Researcher: The target is the sporulation initiation factor Spo0A C-terminal domain-containing protein from Pseudoflavonifractor phocaeensis.

Target sequence: MDIKYNKSEVKTMEIKIQKLLYSIGLTANYTGYRQMMIALEIASQEPESLCSVTKWLYPETARRCGTNWKAVERNIRTALRCAWKNSQGTLERMAGCSFDTMPKPAQFLAILAHGLSNGY

Starting minibinder: MSKEEELEKFIKMAKKKMKKQGIDPNVSEEKFRKIFKEFGGSPFAKLILKALIKKIKKSQQSQ

Computed backbone of the complex, before any changes:
């Protein structure tokens, strides 16, 4: 049997990620935009990947983008700093709690993946 | 409470959520332990747990 996602499910996920990233100030011209898109798609499909970011999530994102995992991590950390500086309230609303300190990159991705799951 | 007691409490909560969703509570226990090891009892662990359970349920529905 030929198993495939229907066209509306694929477009919906892509649109959800795009809207989420725009809500925290990340647009398509941001250097790490594609890396964020791919990392979030992986985390949405396999949430346990958030427990293995340096051993699995970042390397797999890097493989799909044609770069190295340290570049992926650096770009995600840059996105996190931008979102924390300019959009902390949005991050807290997605997470459902306040933060005393800036989240770590894996925590940041967990917040975003949660926002995608809840239709933010 | 010790770390081991916190872990077992987290695992028990995770299995209870699985059972509530009609899923075998022993499925993916190793993944629940990994979540706790990385995130502890923080709010982030619960976010990831909920996402994981939702994916397991969706995977069973697509099979």
């Amino acid at each position: 049997m030929d198993i495939k996602y229907n066209k509306s499910e694929v477009k919906t996920m892509e649109i959800k990620i795009q809207k989420l990233l725009y809500s925290i100030g990340l647009t398509a011209n941001y250097t790490g935009y594609r890396q964020m898109m791919i990392a979030l798609e992986i985390a949405s499909q396999e949430p346990e990947s958030l427990c293995s970011v340096t051993k699995w999530l970042y390397p797999e994102t890097a493989r799909r983008c044609g770069t190295n995992w340290k570049a992926v991590e650096r770009n995600i950390r840059t996105a996190l700093r931008c979102a924390w500086k300019n959009s902390q309230g949005t991050l807290e609303r997605m997470a459902g709690c306040s933060f005393d300190t800036m989240p770590k990159p894996a925590q940041f991705l967990a917040i975003l993946a949660h926002g995608l799951s809840n239709g933010y | 409470m010790s770390k081991e007691e916190e872990l077992e409490k987290f695992i028990k909560m995770a299995k209870k959520k699985m059972k509530k969703q009609g899923i075998d509570p022993n499925v993916s226990e190793e993944k629940f332990r990994k979540i706790f090891k990385e995130f502890g009892g923080s709010p982030f662990a619960k976010l990831i747990l909920k996402a994981l359970i939702k994916k397991i349920k969706k995977s069973q529905q697509s099979q």

Modeller: Every structure and every effect on binding here is a computed prediction, not a measurement.

Researcher: The first round is L47Y/K55I, in the binder's third helix. Leu47 rests against the target's Ile111 and His114, and Lys55 against its Gln45 and Pro47. Would you expect this to help the binder engage?

Modeller: No, it is predicted to hinder engagement. The variant cannot be placed reliably on the target, so contacts offer no explanation, and neither edit can be singled out.

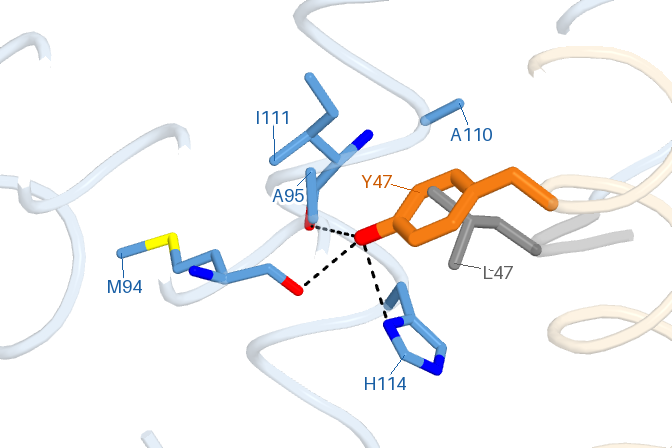
L47Y, with the old side chain gray, the new one orange, and target residues including Ala95, Ile111 and His114 blue. Here and below, any dashes link polar atoms that lie close in one sampled model; the description keeps to bonds found in a majority of the models.

Researcher: In the second helix, Phe39 touches the target's Leu50, Cys51, Ala106 and Gln107. Does F39Y strengthen or weaken the complex?

Modeller: It strengthens the modelled complex, and this becomes the working design. Tyr39 stays against target Leu50 and Cys51 and adds a hydrogen bond to the Leu50 backbone. Keeping the ring while adding a polar anchor probably outweighs a bond lost between binder Lys54 and target Ser117.

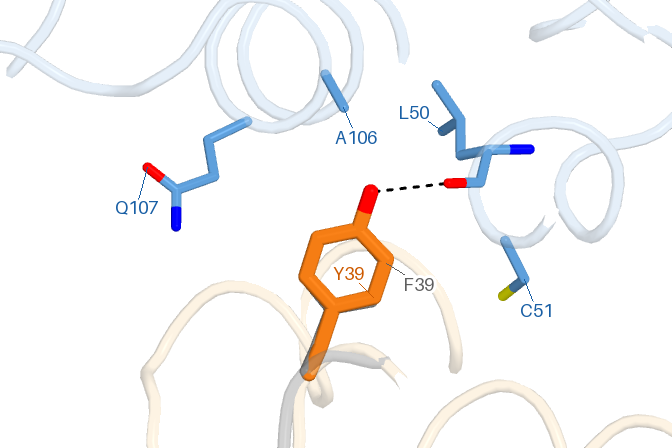
F39Y beside target Leu50, Cys51, Ala106 and Gln107.

Researcher: E38S/Y39V replaces that tyrosine and its neighbour Glu38, which also touches target Cys51. How well does the binder bind afterwards?

Modeller: Less well, by prediction. Ser38 still meets target Cys51, but Val39 gives up the tyrosine's contacts, and its backbone bonds to target Gln107. The third helix also loses some packing. Valine may be too small here, though the serine could contribute.

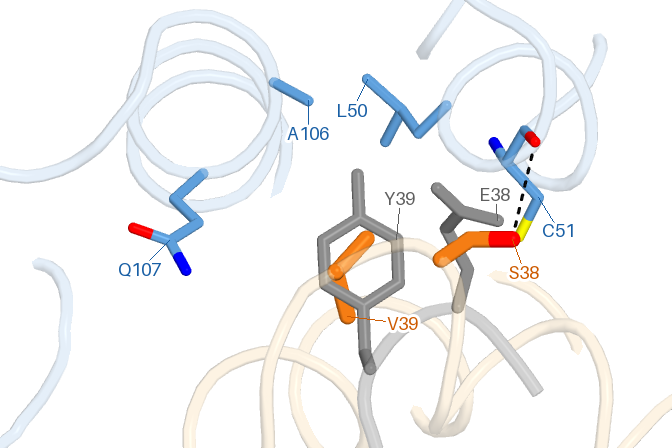
E38S/Y39V near target Leu50, Cys51 and Gln107.

Researcher: Lys31, in the second helix, lies against target Glu48 and forms a salt bridge with it. Tell me whether K31L gains or loses affinity.

Modeller: It loses predicted affinity. Leu31 still touches the glutamate but cannot pair with its charge, which is the likely cost. New salt bridges from binder Lys55 to target Glu46 and Glu48 apparently do not compensate.

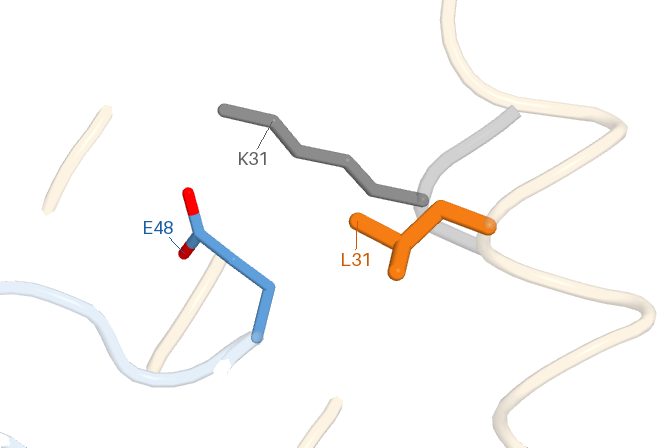
K31L beside target Glu48.

Researcher: Leu52, in the third helix, leans on target Pro47. Would you expect L52F to help?

Modeller: No, I would expect it to hinder engagement. Phe52 only grazes target Pro47 and Glu48, and binder Ile48 loses contact with that proline. The rigid ring may fit poorly at this edge.

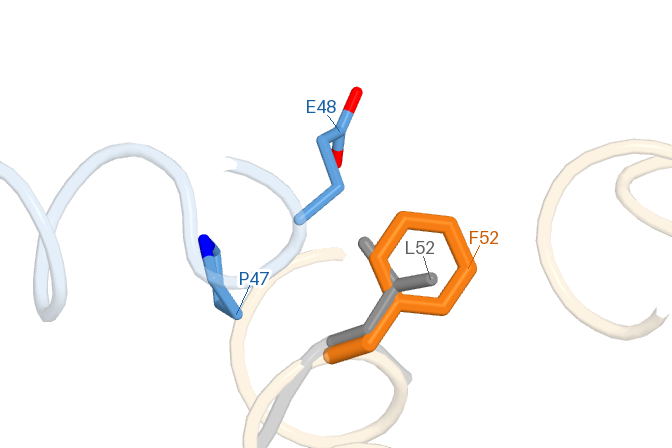
L52F beside target Pro47 and Glu48.

Researcher: K31L/K46M changes the lysine paired with target Glu48, along with third-helix Lys46, which has no lasting target contact. Does that strengthen or weaken the complex?

Modeller: It weakens it in the prediction. Leu31 again touches the glutamate without a salt bridge, and Met46 finds no steady partner. Since K31L is unfavourable alone, it could account for this result.

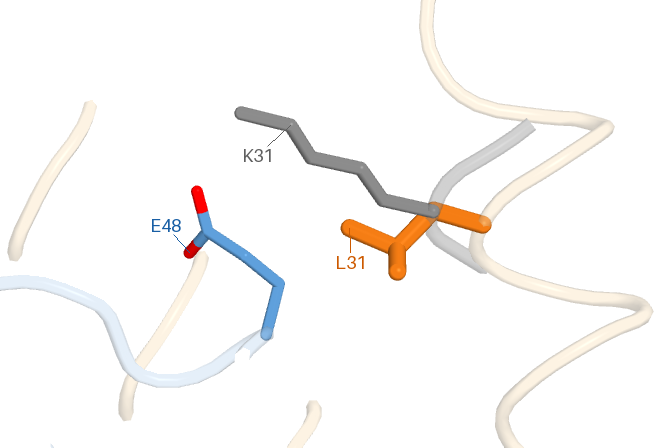
The K31L edit next to target Glu48.

Researcher: In the working design, Glu38 touches target Cys51, while Leu47 sits against target Ala95, Ile111 and His114. After E38D/L47V, how well does it bind?

Modeller: Predicted binding is far poorer, and no dependable bound arrangement emerges. Both side chains get shorter, and both are less suited to a helix. Either change might matter, but this round cannot separate them.

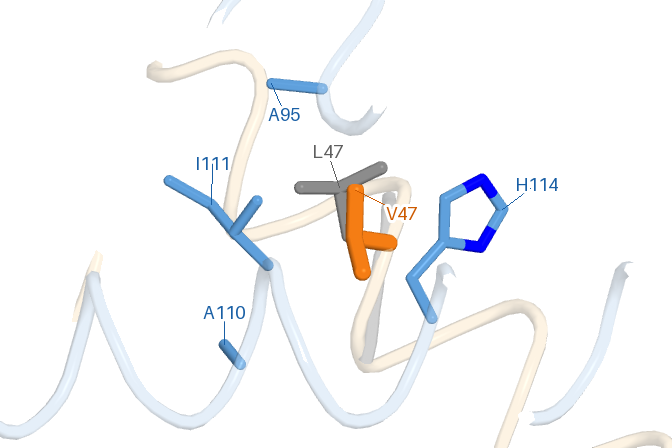
L47V among target Ala95, Ala110, Ile111 and His114.

Researcher: Ala51, in the third helix, touches target Pro47. Does the A51L variant gain or lose affinity?

Modeller: It gains predicted affinity, so A51L joins F39Y in the working design. Leu51 keeps the proline contact and reaches target Ala113 and His114, while binder Lys54 recovers its lost bond to target Ser117. Leucine probably fills space that alanine leaves empty.

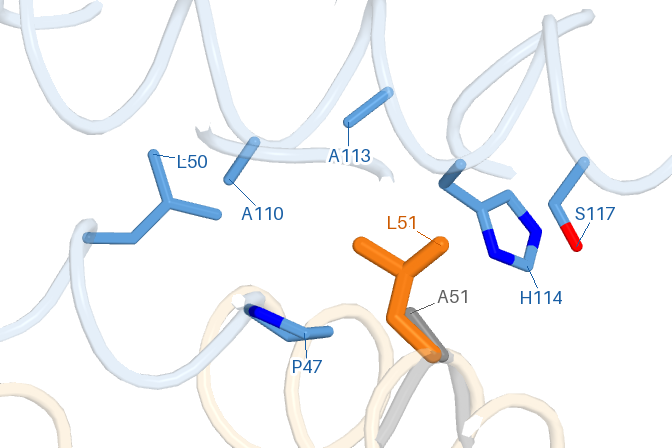
A51L with target Pro47, Ala113, His114 and Ser117.

Researcher: Leu52 now only brushes target Pro47 and Glu48, and nearby Lys54 hydrogen-bonds to target Ser117. Would you expect L52K/K54S to help?

Modeller: No, modelled engagement seems unaffected, and the pair is not kept. Lys52 rests on target Pro47 and forms a salt bridge with Glu48, while Ser54 hardly reaches target Ser117. A gain may cancel a loss, or both may matter little.

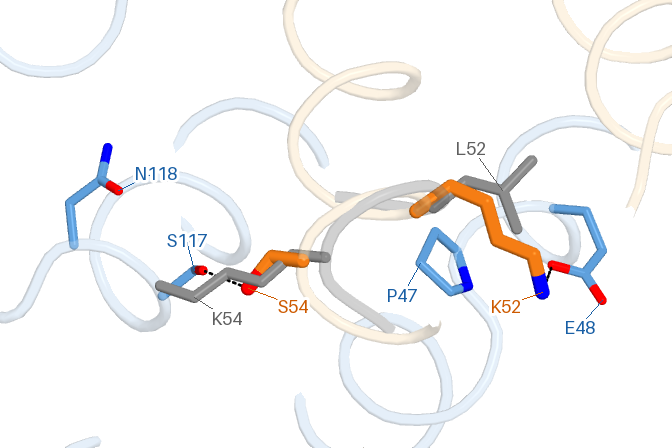
L52K/K54S near target Pro47, Glu48 and Ser117.

Researcher: Phe44, early in the third helix, nestles among target Phe99, Pro103, Gln107 and Ile111. Does F44H strengthen or weaken the complex?

Modeller: It greatly weakens the predicted complex. Of those partners His44 keeps only Gln107, and binder Lys54 loses a bond to target Ser117. A smaller, more polar ring seems a poor match for this largely hydrophobic pocket.

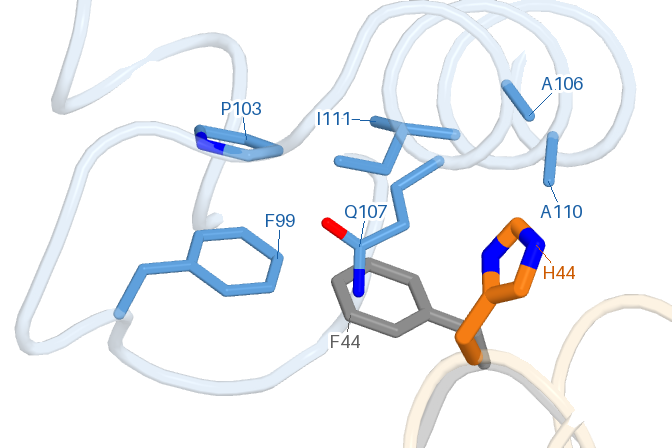
F44H among target Phe99, Pro103, Gln107 and Ile111.

Researcher: L52M changes the leucine that skims target Pro47 and Glu48. How well does that variant bind?

Modeller: About as well as before, by prediction, so leucine stays. Met52 settles against target Glu48, but a flexible nonpolar chain beside a charged residue probably adds little.

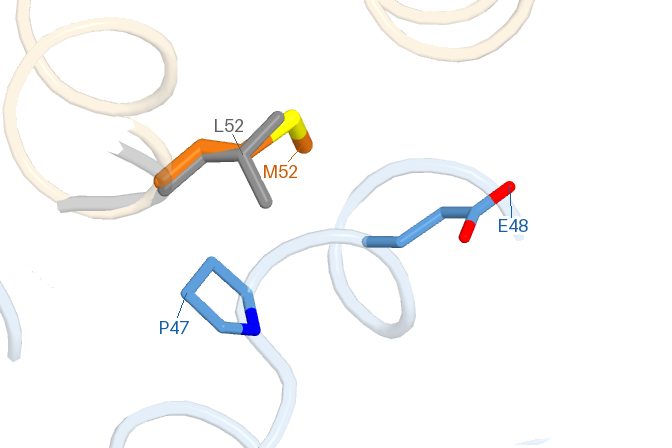
L52M beside target Pro47 and Glu48.

Researcher: F44L returns to the ring held by target Phe99, Pro103, Gln107 and Ile111. Tell me whether it gains or loses affinity.

Modeller: It loses a great deal of computed affinity. Leu44 misses Pro103 while keeping the other partners, and binder Leu47 comes away from target Ile111. Together with the histidine result, this suggests the pocket needs both size and hydrophobicity.

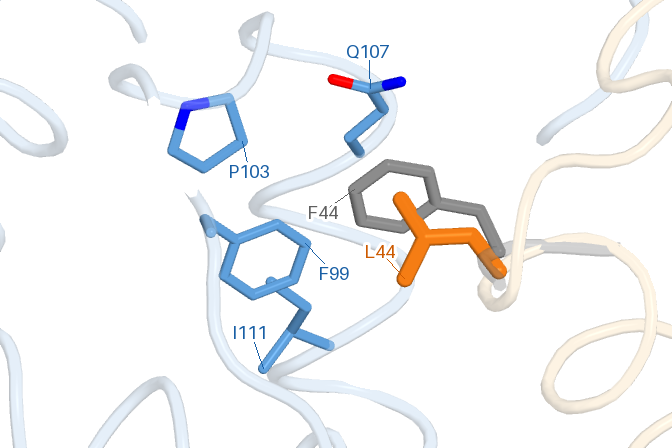
F44L among target Phe99, Pro103, Gln107 and Ile111.

Researcher: Would you expect L47N to help, where the leucine contacts target Ala95, Ile111 and His114?

Modeller: No, it is expected to hinder engagement. Asn47 touches and hydrogen-bonds to target His114 but leaves Ala95 and Ile111. The lost hydrophobic packing probably outweighs both that bond and a new salt bridge from binder Lys55 to target Glu46.

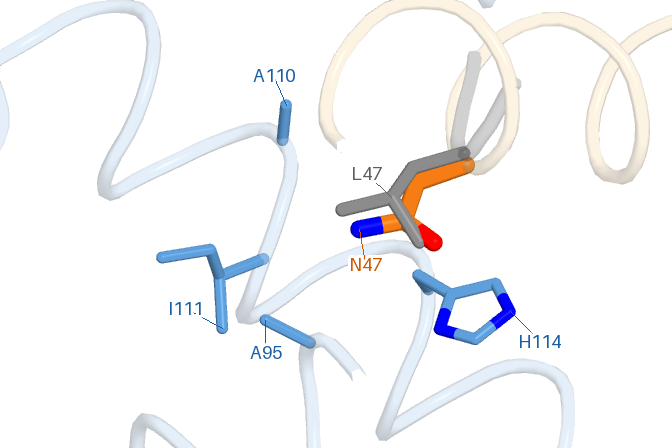
L47N near target Ala95, Ile111 and His114.

Researcher: Lys55 lies along target Gln45 and Pro47, hydrogen-bonding to the glutamine. Does K55S strengthen or weaken the complex?

Modeller: Neither, in the prediction, and lysine stays. Ser55 bonds to the glutamine's backbone and still touches the proline, though binder Lys54 loses a bond to target Ser117. A long, charged side chain appears dispensable here.

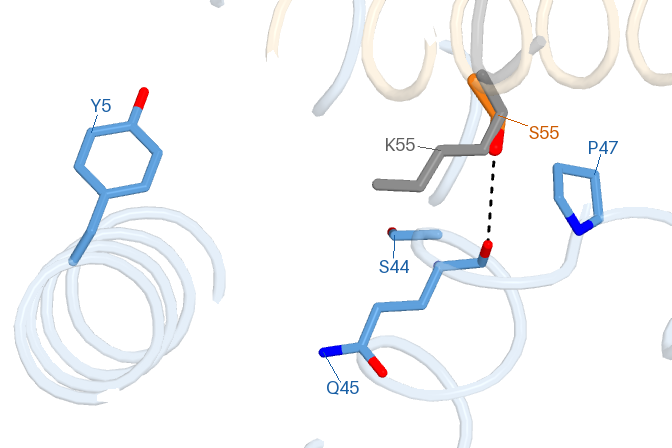
K55S with target Ser44, Gln45 and Pro47.

Researcher: Ile35, in the second helix, sits against target Cys51. After I35M, how well does the binder bind?

Modeller: Far less well, the prediction says. Met35 still touches that cysteine, but binder Lys34 and Tyr39 lose their packing against it, and Lys34 loses its hydrogen bond to target Ser52. The longer side chain may displace its neighbours.

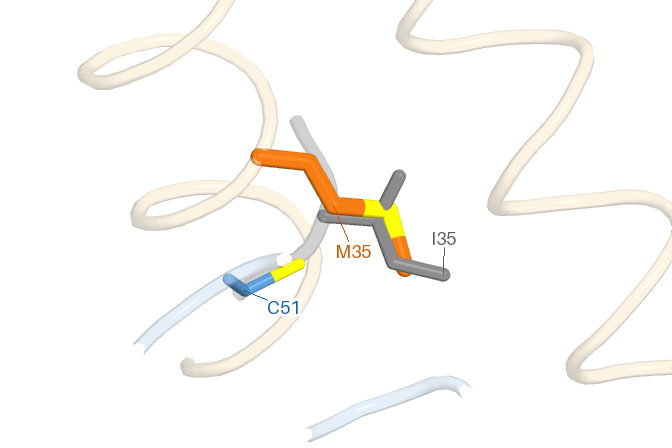
I35M beside target Cys51.

Researcher: I35Y replaces the same isoleucine against target Cys51. Does it gain or lose affinity?

Modeller: Predicted affinity falls sharply. Tyr35 reaches target Glu48 as well as Cys51, but binder Lys31 is parted from the glutamate and Lys34 from the cysteine. Despite new third-helix contacts, a longer residue here again seems to disrupt its surroundings.

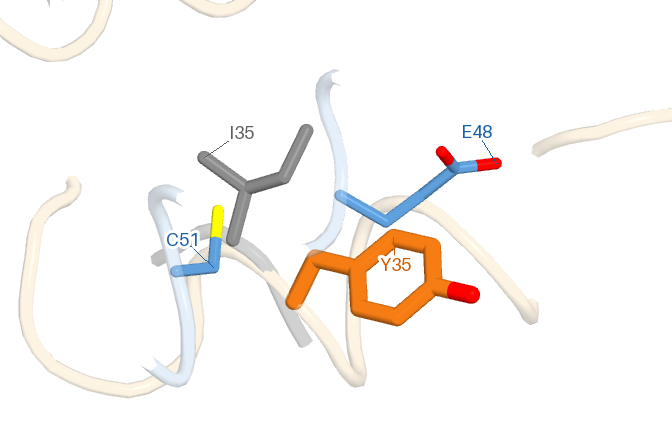
I35Y near target Glu48 and Cys51, with the old binder laid onto the new pose.

Researcher: I35L/K55H changes that contact with target Cys51 and the lysine along target Gln45 and Pro47. Would you expect it to help?

Modeller: No, predicted engagement is about the same, so the working design stands. Leu35 keeps the cysteine contact, and His55 keeps the proline but not the glutamine. Leucine, being the same size as isoleucine, probably fits without crowding.

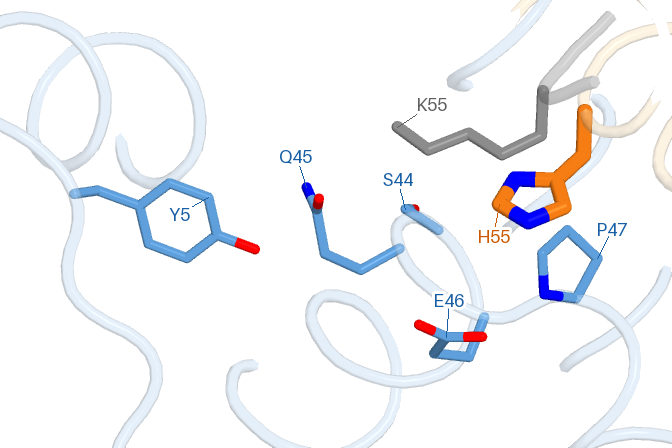
K55H near target Gln45, Glu46 and Pro47.

Researcher: Lys34, in the second helix, touches target Cys51 and hydrogen-bonds to target Ser52. Does K34A strengthen or weaken the complex?

Modeller: It does neither in the model and is not carried forward. Ala34 loses the bond and scarcely meets the cysteine, so those contacts seem to contribute little. Their loss alone is therefore unlikely to explain the I35M result.

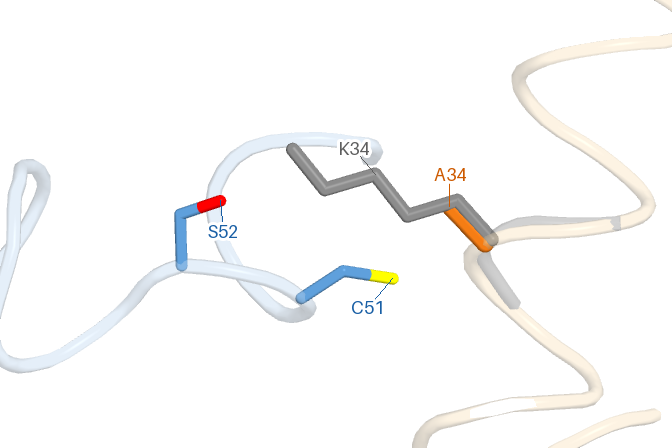
K34A beside target Cys51 and Ser52.

Researcher: Ile35 touches target Cys51, and Pro43, early in the third helix, touches target Cys97. Tell me whether I35L/P43Q gains or loses affinity.

Modeller: It gains predicted affinity, and both edits enter the working design. Leu35 holds target Cys51, while Gln43 reaches target Phe99 as well as Cys97. The salt bridge to target Glu48 passes from binder Lys31 to Lys34. Glutamine's extra reach is a plausible cause, since I35L brings no gain alongside K55H, but neither edit appears alone.

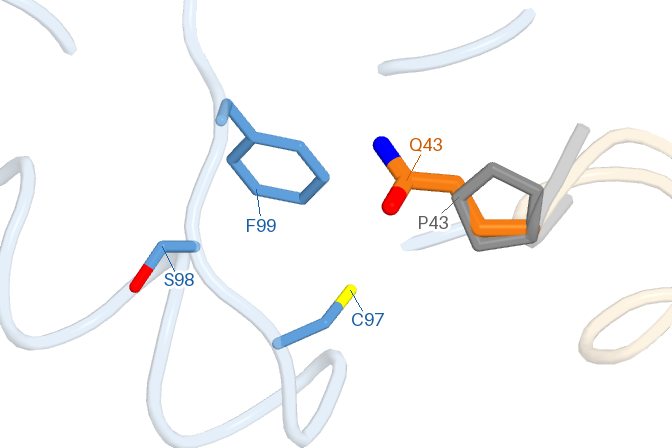
P43Q beside target Cys97, Ser98 and Phe99.

Researcher: Which design is best overall?

Modeller: The one carrying I35L/F39Y/P43Q/A51L. It is predicted to bind far better than the start, with a confidently modelled interface.

Its sequence: MSKEEELEKFIKMAKKKMKKQGIDPNVSEEKFRKLFKEYGGSQFAKLILKLLIKKIKKSQQSQ

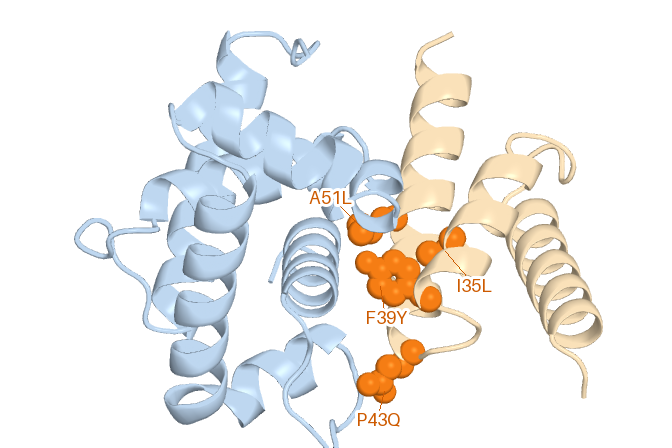
The whole final complex, with the target pale blue, the binder pale orange, and side chains that differ from the start as orange spheres.

Researcher: What does this target want from a binder?

Modeller: The predictions favour closely fitted hydrophobic packing from two helices. On the third, they favour Phe44 in the pocket formed by target Phe99, Pro103, Gln107 and Ile111, Leu47 against target Ala95, Ile111 and His114, and Leu51 spanning target Pro47, Ala113 and His114. Gln43 is favoured too, at least together with Leu35.

On the second helix, they favour Tyr39 bonded to the backbone of target Leu50, isoleucine or leucine at 35 against target Cys51, and a lysine positioned to pair with target Glu48.

They disfavour smaller or more polar residues at binder position 44, asparagine at 47, methionine or tyrosine at 35, leucine at 31 and phenylalanine at 52. Binder positions 34, 52, 54 and 55 tolerate some changes, but none of those tried improves predicted binding.